Side-chain substitutions in a minibinder against E6H31_03740

The target is the archaeal DNA-binding protein E6H31_03740.

Target sequence: MSNGDYTDEELEALRRRRMAELQRSAYDEQRRSQAQQQVDRQKQSIIRQILTPEARQRLANIRMVKPEFAEELEMQLIQLAQSGRLQTQITDEQLKRTLVQLQSQKKEIKIRRA

Starting binder sequence: SKLERKREAVRLYLSLLRQLRAAIRRGEVSEEEARRRLRAYTIQGLILIIYLGTPGQIERGSRELGRDFARVARRIEEARRAAQ

Modelled complex:
């Protein structure tokens, strides 16, 4: 009974500390989410400038199946656009041919590593 | 100018692959970084070759890039084995 008064105060302080930690964790996650949304919007703006609608659909389909590969491909496309080497949009046929060639070379790497 | 731009794009990525191969041989890059650069240069090189090229240029450029890709991949594996 008597120890409960000191234990109750200590428990309340512990609860407040846990609540503050949880609130900070939620705030940090919200900040990271907002920053990621800004990055995603910028990437999509550039992608719309450099891929035709059909090529964008192909990239979206790739993202549903191989999200990490789609992210890498987007990054390389954006870097090429920023280098000034792309003057017109990349068509669906050009993207498709690129993917076929990458698959052939990726297969060669995988065989050698194994 | 149009032809020169196409040749410059192909030469750029072939040169980057050759430089990467040399850097691996000299121990100047880690395996992880070497593979990252190999993928990046190869993806960008193929995109530009296909984006810029006629069918004949695509065929020739892709073959040249593929040979340099294989040389770099082989150098990476050789460096990995030598470090064991």
């Amino acid at each position: 009974m008597s120890n409960g008064d000191y234990t109750d105060e200590e428990l309340e302080a512990l609860r407040r500390r846990r609540m503050a930690e949880l609130q900070r964790s939620a705030y940090d996650e919200q900040r990271r989410s907002q920053a990621q949304q800004q990055v995603d919007r910028q990437k999509q703006s550039i992608i719309r400038q450099i891929l035709t609608p059909e090529a964008r659909q192909r990239l979206a389909n790739i993202r549903m199946v191989k999200p990490e590969f789609a992210e890498e491909l987007e990054m390389q496309l954006i870097q090429l656009a920023q280098s000034g080497r792309l003057q017109t949009q990349i068509t669906d046929e050009q993207l498709k041919r690129t993917l076929v060639q990458l698959q052939s070379q990726k297969k060669e790497i995988k065989i050698r590593r194994a | 100018s149009k032809l020169e731009r196409k040749r410059e794009a192909v030469r750029l990525y072939l040169s980057l692959l050759r430089q990467l191969r040399a850097a691996i041989r000299r121990g100047e890059v880690s395996e992880e970084e070497a593979r990252r650069r190999l993928r990046a240069y190869t993806i960008q090189g193929l995109i530009l070759i296909i984006y810029l090229g006629t069918p004949g240029q695509i065929e020739r450029g892709s073959r040249e890039l593929g040979r340099d890709f294989a040389r770099v991949a082989r150098r990476i594996e050789e460096a990995r084995r030598a470090a064991q």

All structures and effects on binding described here are computed predictions, not measurements.

The first mutant changes Gln44 to Met and Leu48 to Phe in helix 2 of the starting binder, our initial template. The pair presumably makes it a far weaker binder. In the template, Gln44 hydrogen-bonds to the target's Gln76 and Gln79, and Leu48 rests against the target's Leu80 and Arg85. The mutant cannot be placed reliably on the target, perhaps because Met cannot replace those bonds or because Phe is too bulky.

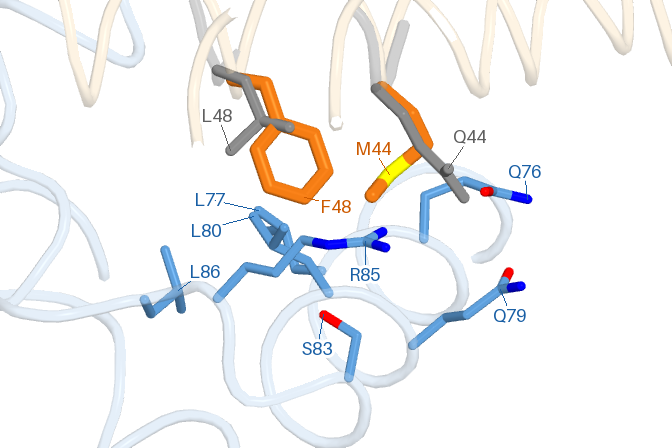
Gln44 to Met and Leu48 to Phe near target Gln76, Gln79, Leu80 and Arg85, with old side chains gray, new ones orange and target residues blue. These views use one predicted model apiece and draw its polar contacts as dashes; a bond that most other predictions lack is treated as absent in the text.

For Arg35 to Trp with Leu46 to Phe, both in helix 2, the prediction is improved binding. Arg35 sits near the target's Arg113, and Trp removes that meeting of positive charges while only grazing target Ile111. Phe46 keeps leucine's contacts with target Gln101 and Leu102 and also reaches Gln105. Less repulsion, fuller packing or both could explain the gain. This mutant becomes the template.

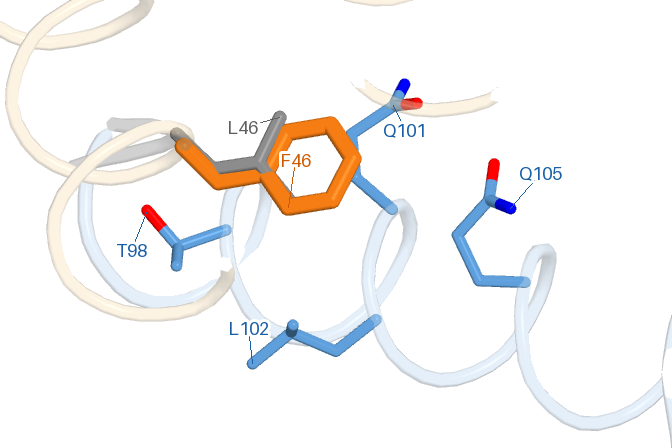
Leu46 to Phe beside target Gln101, Leu102 and Gln105.

With Tyr51 to His in helix 2 and Ala73 to Leu in helix 3, the binder likely ranks far below the template. Tyr51 lies against a target loop, touching Leu86, Thr88 and Ile90 and hydrogen-bonding to the Gln87 and Thr88 backbone and the Thr88 side chain. His loses the Ile90 contact and the Thr88 bonds, though it gains a bond to target Gln94. Leu73 meets target Arg113, where Ala only brushed Ile109, and the whole binder shifts.

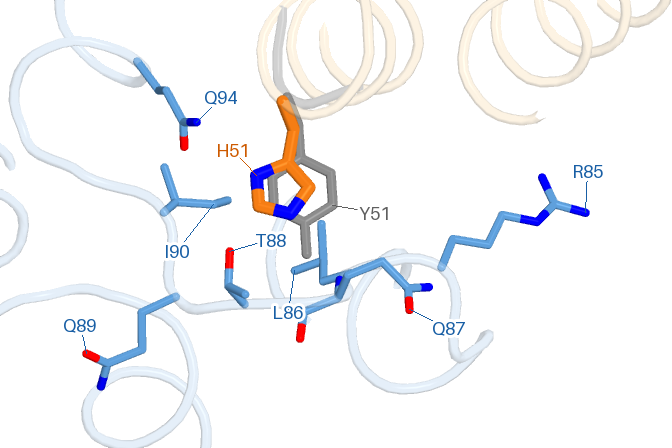
Tyr51 to His beside target Leu86, Gln87, Thr88, Ile90 and Gln94.

Next, Tyr51 to His is paired with Ala40 to Ser in helix 2. The predicted outcome is about the same affinity, and the template stays. Ser40 turns a marginal contact with target Gln76 into a hydrogen bond. His51 keeps both bonds to the loop backbone and adds target Gln94, while binder Glu77 gains a salt bridge to target Arg113. His can evidently be accommodated, so either Leu73 hurt the previous mutant or Ser40 compensates here.

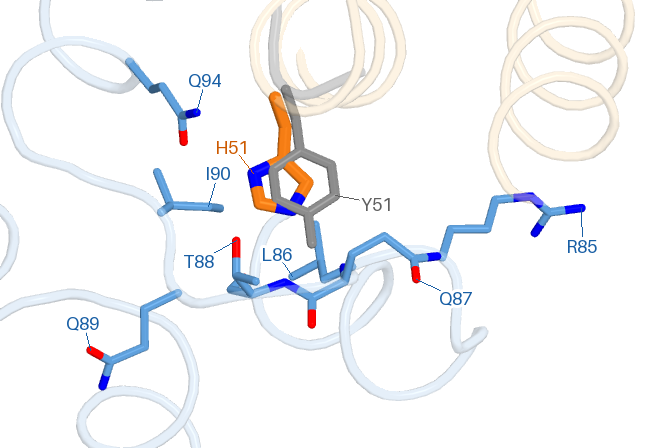
Tyr51 to His with the target loop from Arg85 to Ile90, and Gln94.

Changing Ala40 to His and Phe69 to Asn presumably leaves binding far inferior to the template's. His40 settles against target Gln76, but in helix 3, Asn69 hardly reaches target Gln105 and Ile109, which Phe covered. The cost may come from bulk at position 40 or from a polar group beside the hydrophobic Ile109.

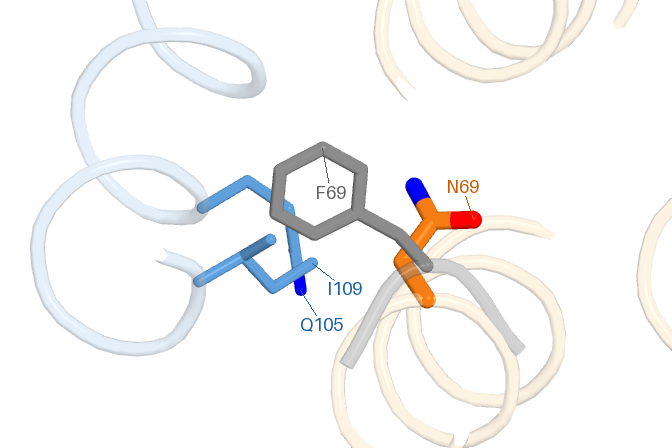
Phe69 to Asn beside target Gln105 and Ile109.

For Trp35 to His with Phe46 to Leu, the model gives severely impaired binding. Both side chains shrink, one near target Ile111 and the other at Gln101, Leu102 and Gln105, and no dependable bound arrangement emerges. This suggests that at least one of the two large aromatic groups matters.

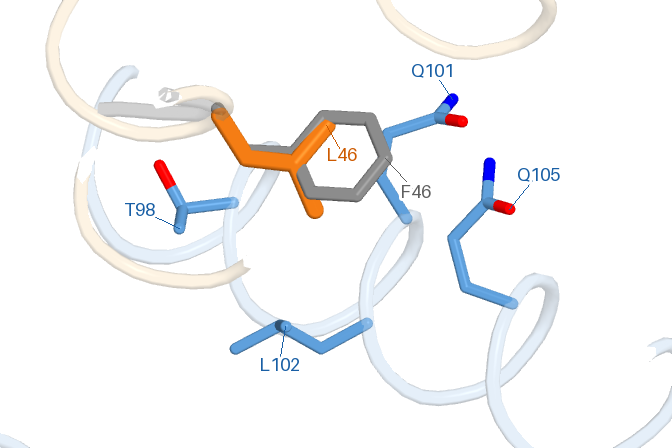
Phe46 to Leu beside target Gln101, Leu102 and Gln105.

With Ser62 to Tyr and Ala73 to Ile, both in helix 3, the binder likely falls far below the template. The small originals only skim target Gln101 and Ile109, respectively. Larger replacements may crowd the interface, but the mutant's placement is too uncertain to show it.

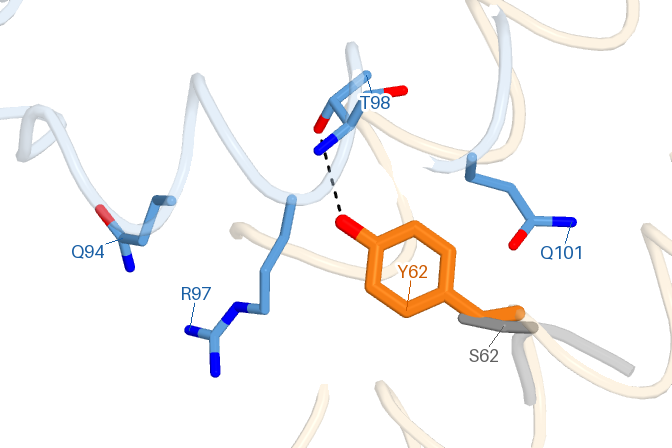
Ser62 to Tyr near target Arg97, Thr98 and Gln101.

Ile50 to Leu with Phe69 to Tyr brings a large predicted loss of affinity. Ile50, in helix 2, nestles against target Gln94, Arg97 and Thr98, while Phe69 covers target Gln105 and Ile109. Both substitutions look mild, moving a branch point and adding a hydroxyl, yet the mutant has no well-defined position on the target. Shape may be critical at either site.

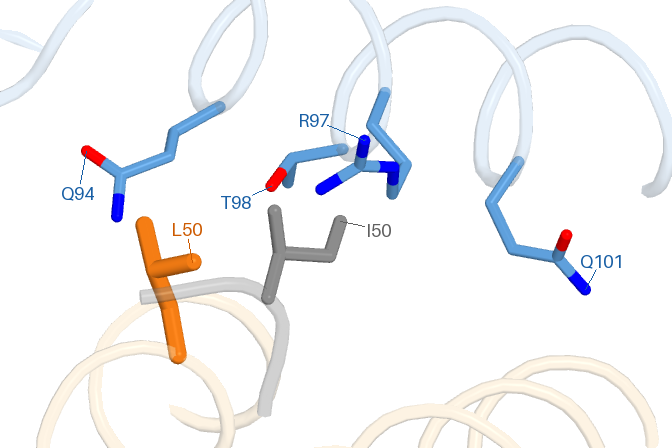
Ile50 to Leu beside target Gln94, Arg97 and Thr98.

Swapping Trp35 to Tyr and Ser62 to Gln presumably makes a far poorer binder than the template. The original residues make only glancing contact with target Ile111 and Gln101, and the mutant yields no trustworthy complex. The contacts do not explain so large a drop.

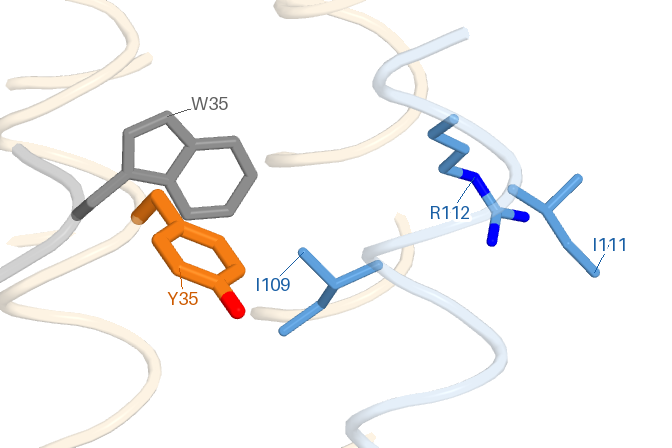
Trp35 to Tyr near target Ile109, Ile111 and Arg112.

For Ile50 to Val with Phe69 to Ala, modelled binding improves. Val50 still touches target Gln94, Arg97 and Thr98, whereas Ala69 gives up Ile109 and only brushes Gln105. Elsewhere in helix 3, binder Ile58 now rests on target Arg97, and binder Ser62 on target Gln101. The smaller side chains may let that helix seat more closely, though neither can be credited alone. Both substitutions join the template.

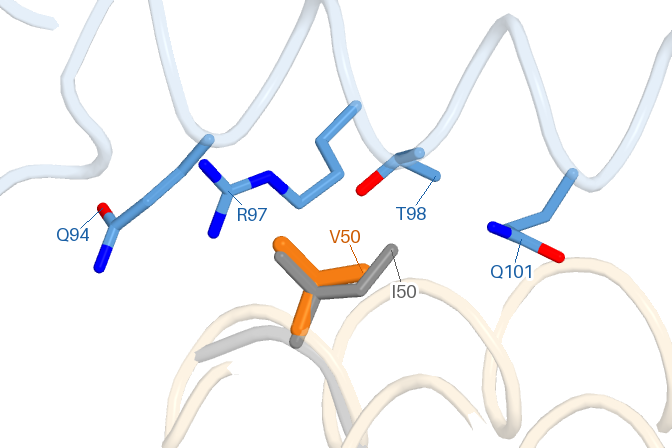
Ile50 to Val beside target Gln94, Arg97, Thr98 and Gln101.

With Phe46 to Leu and Arg75 to Ala, the binder likely ranks far beneath this template. Phe46 lies against target Gln101 and Leu102, while Arg75, in helix 3, has no lasting target contact. The mutant cannot be positioned with confidence. Losing the ring is a plausible cause, but an effect of Arg75 on the binder itself cannot be excluded.

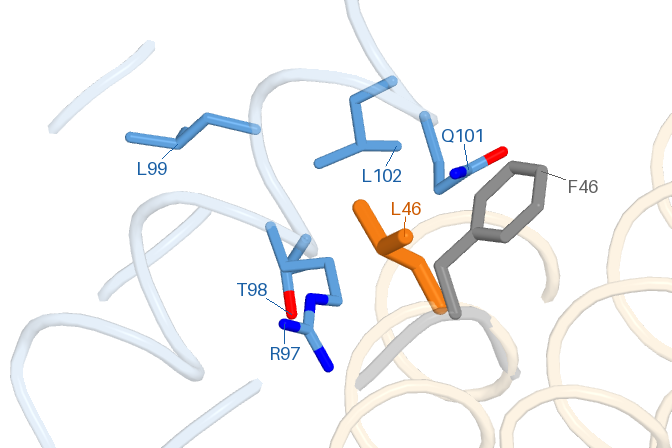
Phe46 to Leu, laid onto the template's pose, beside target Gln101 and Leu102.

The next mutant carries Gln44 to His and Ser62 to His, and its predicted affinity drops sharply. His62 adds a hydrogen bond to target Gln101, but His44 bonds only to target Gln76, losing the bond to Gln79. Binder Leu48 also leaves target Arg85, and binder Val50 leaves target Thr98. A rigid ring may bridge the two glutamines less well than a flexible amide.

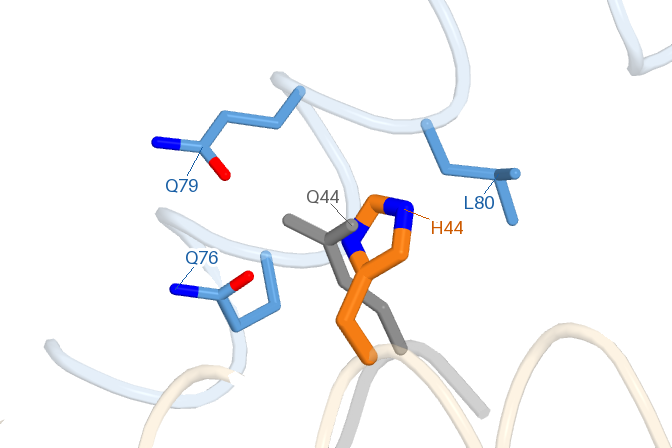
Gln44 to His beside target Gln76, Gln79 and Leu80.

Changing Tyr51 to Phe and Ala70 to Lys presumably makes binding inferior to the template's. Phe51 still lies along the target loop, but without a hydroxyl it loses the hydrogen bonds to Gln87 and Thr88. In helix 3, Lys70 leans on target Glu108, which Ala only grazed, and binder Val50 loses target Thr98. The missing bonds are a likely contributor, although the pairing prevents a firm verdict.

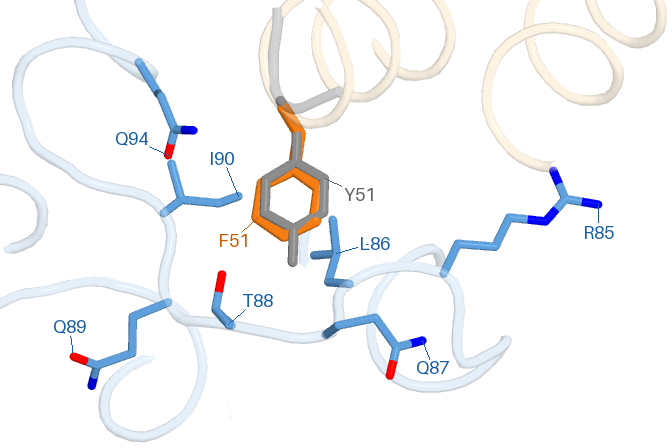
Tyr51 to Phe beside target Leu86, Gln87, Thr88 and Ile90.

For Ile43 to Val with Val50 to Leu, computed binding is greatly impaired. Ile43, in helix 2, spans target Glu72, Gln76 and Leu102, and Val may be too short to do so. No reliable complex is available to check. Both mutants with Leu50 fare badly, hinting that this site prefers branching next to the backbone, as in Val and Ile.

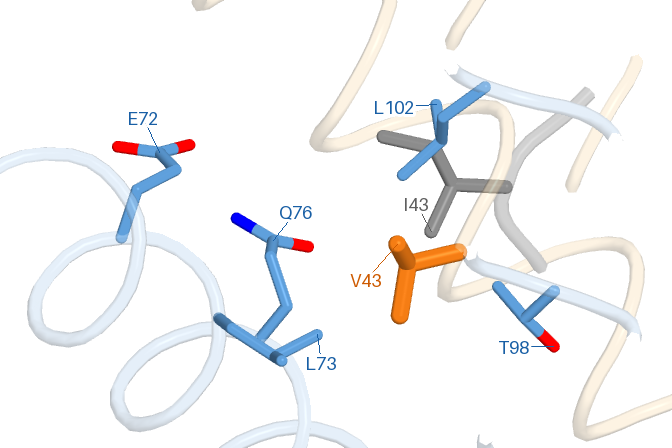
Ile43 to Val beside target Glu72, Gln76 and Leu102.

With Tyr51 to Arg and Arg74 to Gln, the binder likely sits far below the template. Gln74, in helix 3, should relieve repulsion from target Arg112, yet the mutant finds no convincing fit. Any benefit may be outweighed by placing a flexible, charged Arg where the ring met target Leu86 and Ile90.

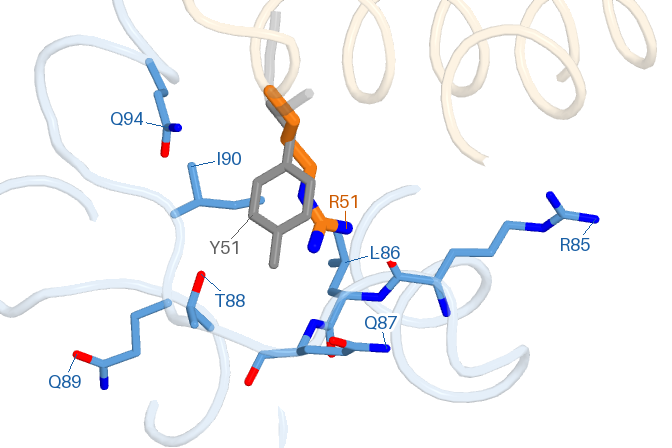
Tyr51 to Arg, laid onto the template's pose, beside target Arg85, Leu86, Thr88 and Ile90.

Trp35 to Tyr with Gln44 to Phe gives a large expected loss of affinity. In the current template Trp35 rests against target Arg113, whereas Tyr makes no stable contact. Phe44 touches target Gln76, Gln79 and Leu80 but cannot supply glutamine's hydrogen bonds. Nearby packing rearranges too, with binder Ile47 and Leu48 both losing target Leu80. Hydrophobic bulk seems a poor trade for the amide.

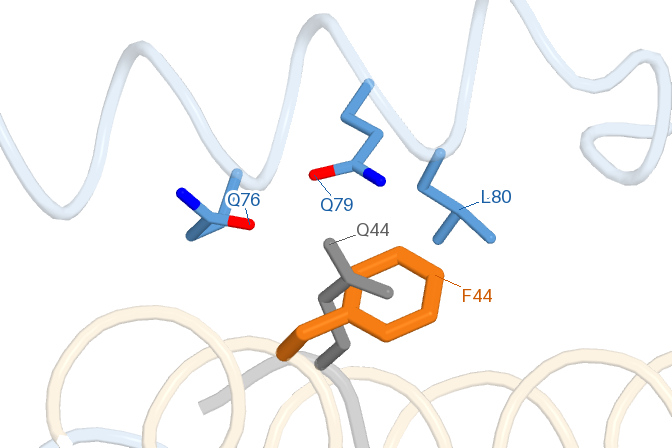
Gln44 to Phe beside target Gln76, Gln79 and Leu80.

Changing Gln44 to Met and Glu77 to Leu presumably makes the binder far weaker than the template. Glu77, in helix 3, only just reaches target Arg113, while Gln44 bonds to target Gln76 and Gln79. As with the earlier Met44 mutant, the bound position is unresolved, which points toward the lost amide without proving it responsible.

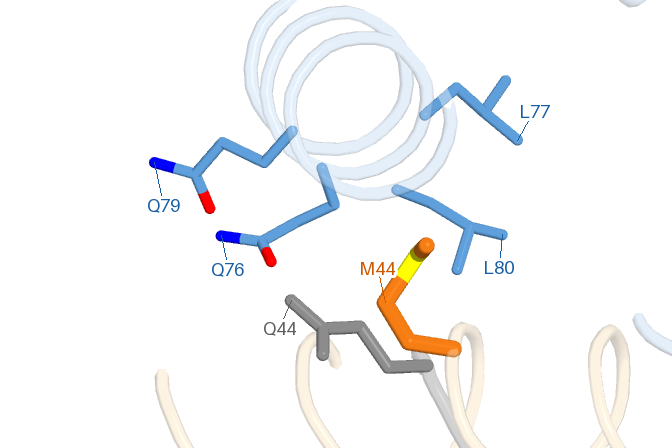
Gln44 to Met beside target Gln76, Leu77, Gln79 and Leu80.

For Phe46 to Leu with Tyr51 to Asn, the prediction is impaired binding. Leu46 retains the contacts with target Gln101 and Leu102, but the short Asn51 lets go of the loop and bonds to target Gln94 instead. New contacts, from binder Tyr13 to target Leu80 and binder Ser62 to target Gln105, apparently do not make up the difference.

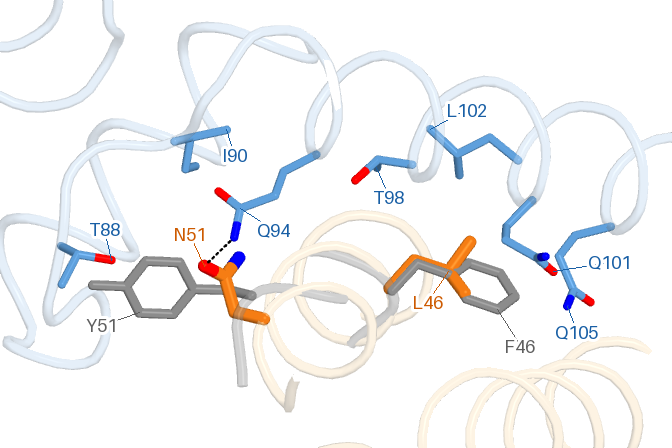
Tyr51 to Asn and Phe46 to Leu near target Thr88, Gln94, Gln101 and Leu102.

The best design overall carries Arg35 to Trp, Leu46 to Phe, Ile50 to Val and Phe69 to Ala. It is predicted to bind far better than the starting binder, with a confidently modelled interface.

Final binder sequence: SKLERKREAVRLYLSLLRQLRAAIRRGEVSEEEAWRRLRAYTIQGFILIVYLGTPGQIERGSRELGRDAARVARRIEEARRAAQ

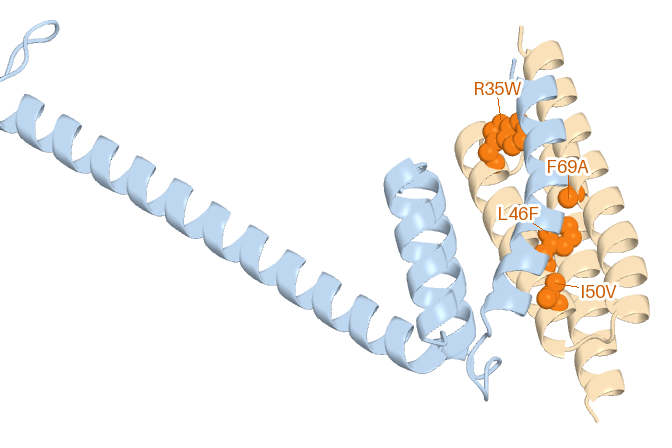
The final complex, with the target pale blue, the binder pale orange and side chains that differ from the start as orange spheres.

The predictions favor an interface carried by binder helix 2. Its hydrophobic face uses Ile43 and Phe46 against target Leu102, and Ile47 and Leu48 around target Leu80. Position 44 appears to need glutamine's amide to bridge target Gln76 and Gln79. Position 51 suits a ring that can also hydrogen-bond to the target loop at Gln87 and Thr88, meaning Tyr or, in one pairing, His. Trp is favored at 35, near target Arg113, and compact Val at 50. In helix 3, Ile58 and Ser62 add support against target Arg97 and Gln101, and Ala suffices at 69 alongside Val50.

The predictions disfavor replacing binder Gln44, removing the ring or the hydrogen bonding at 51, shrinking Trp35, Ile43 or Phe46, placing Leu at 50, and enlarging Ser62 or Ala73. Because the substitutions come in pairs, each of these single-position preferences remains an inference.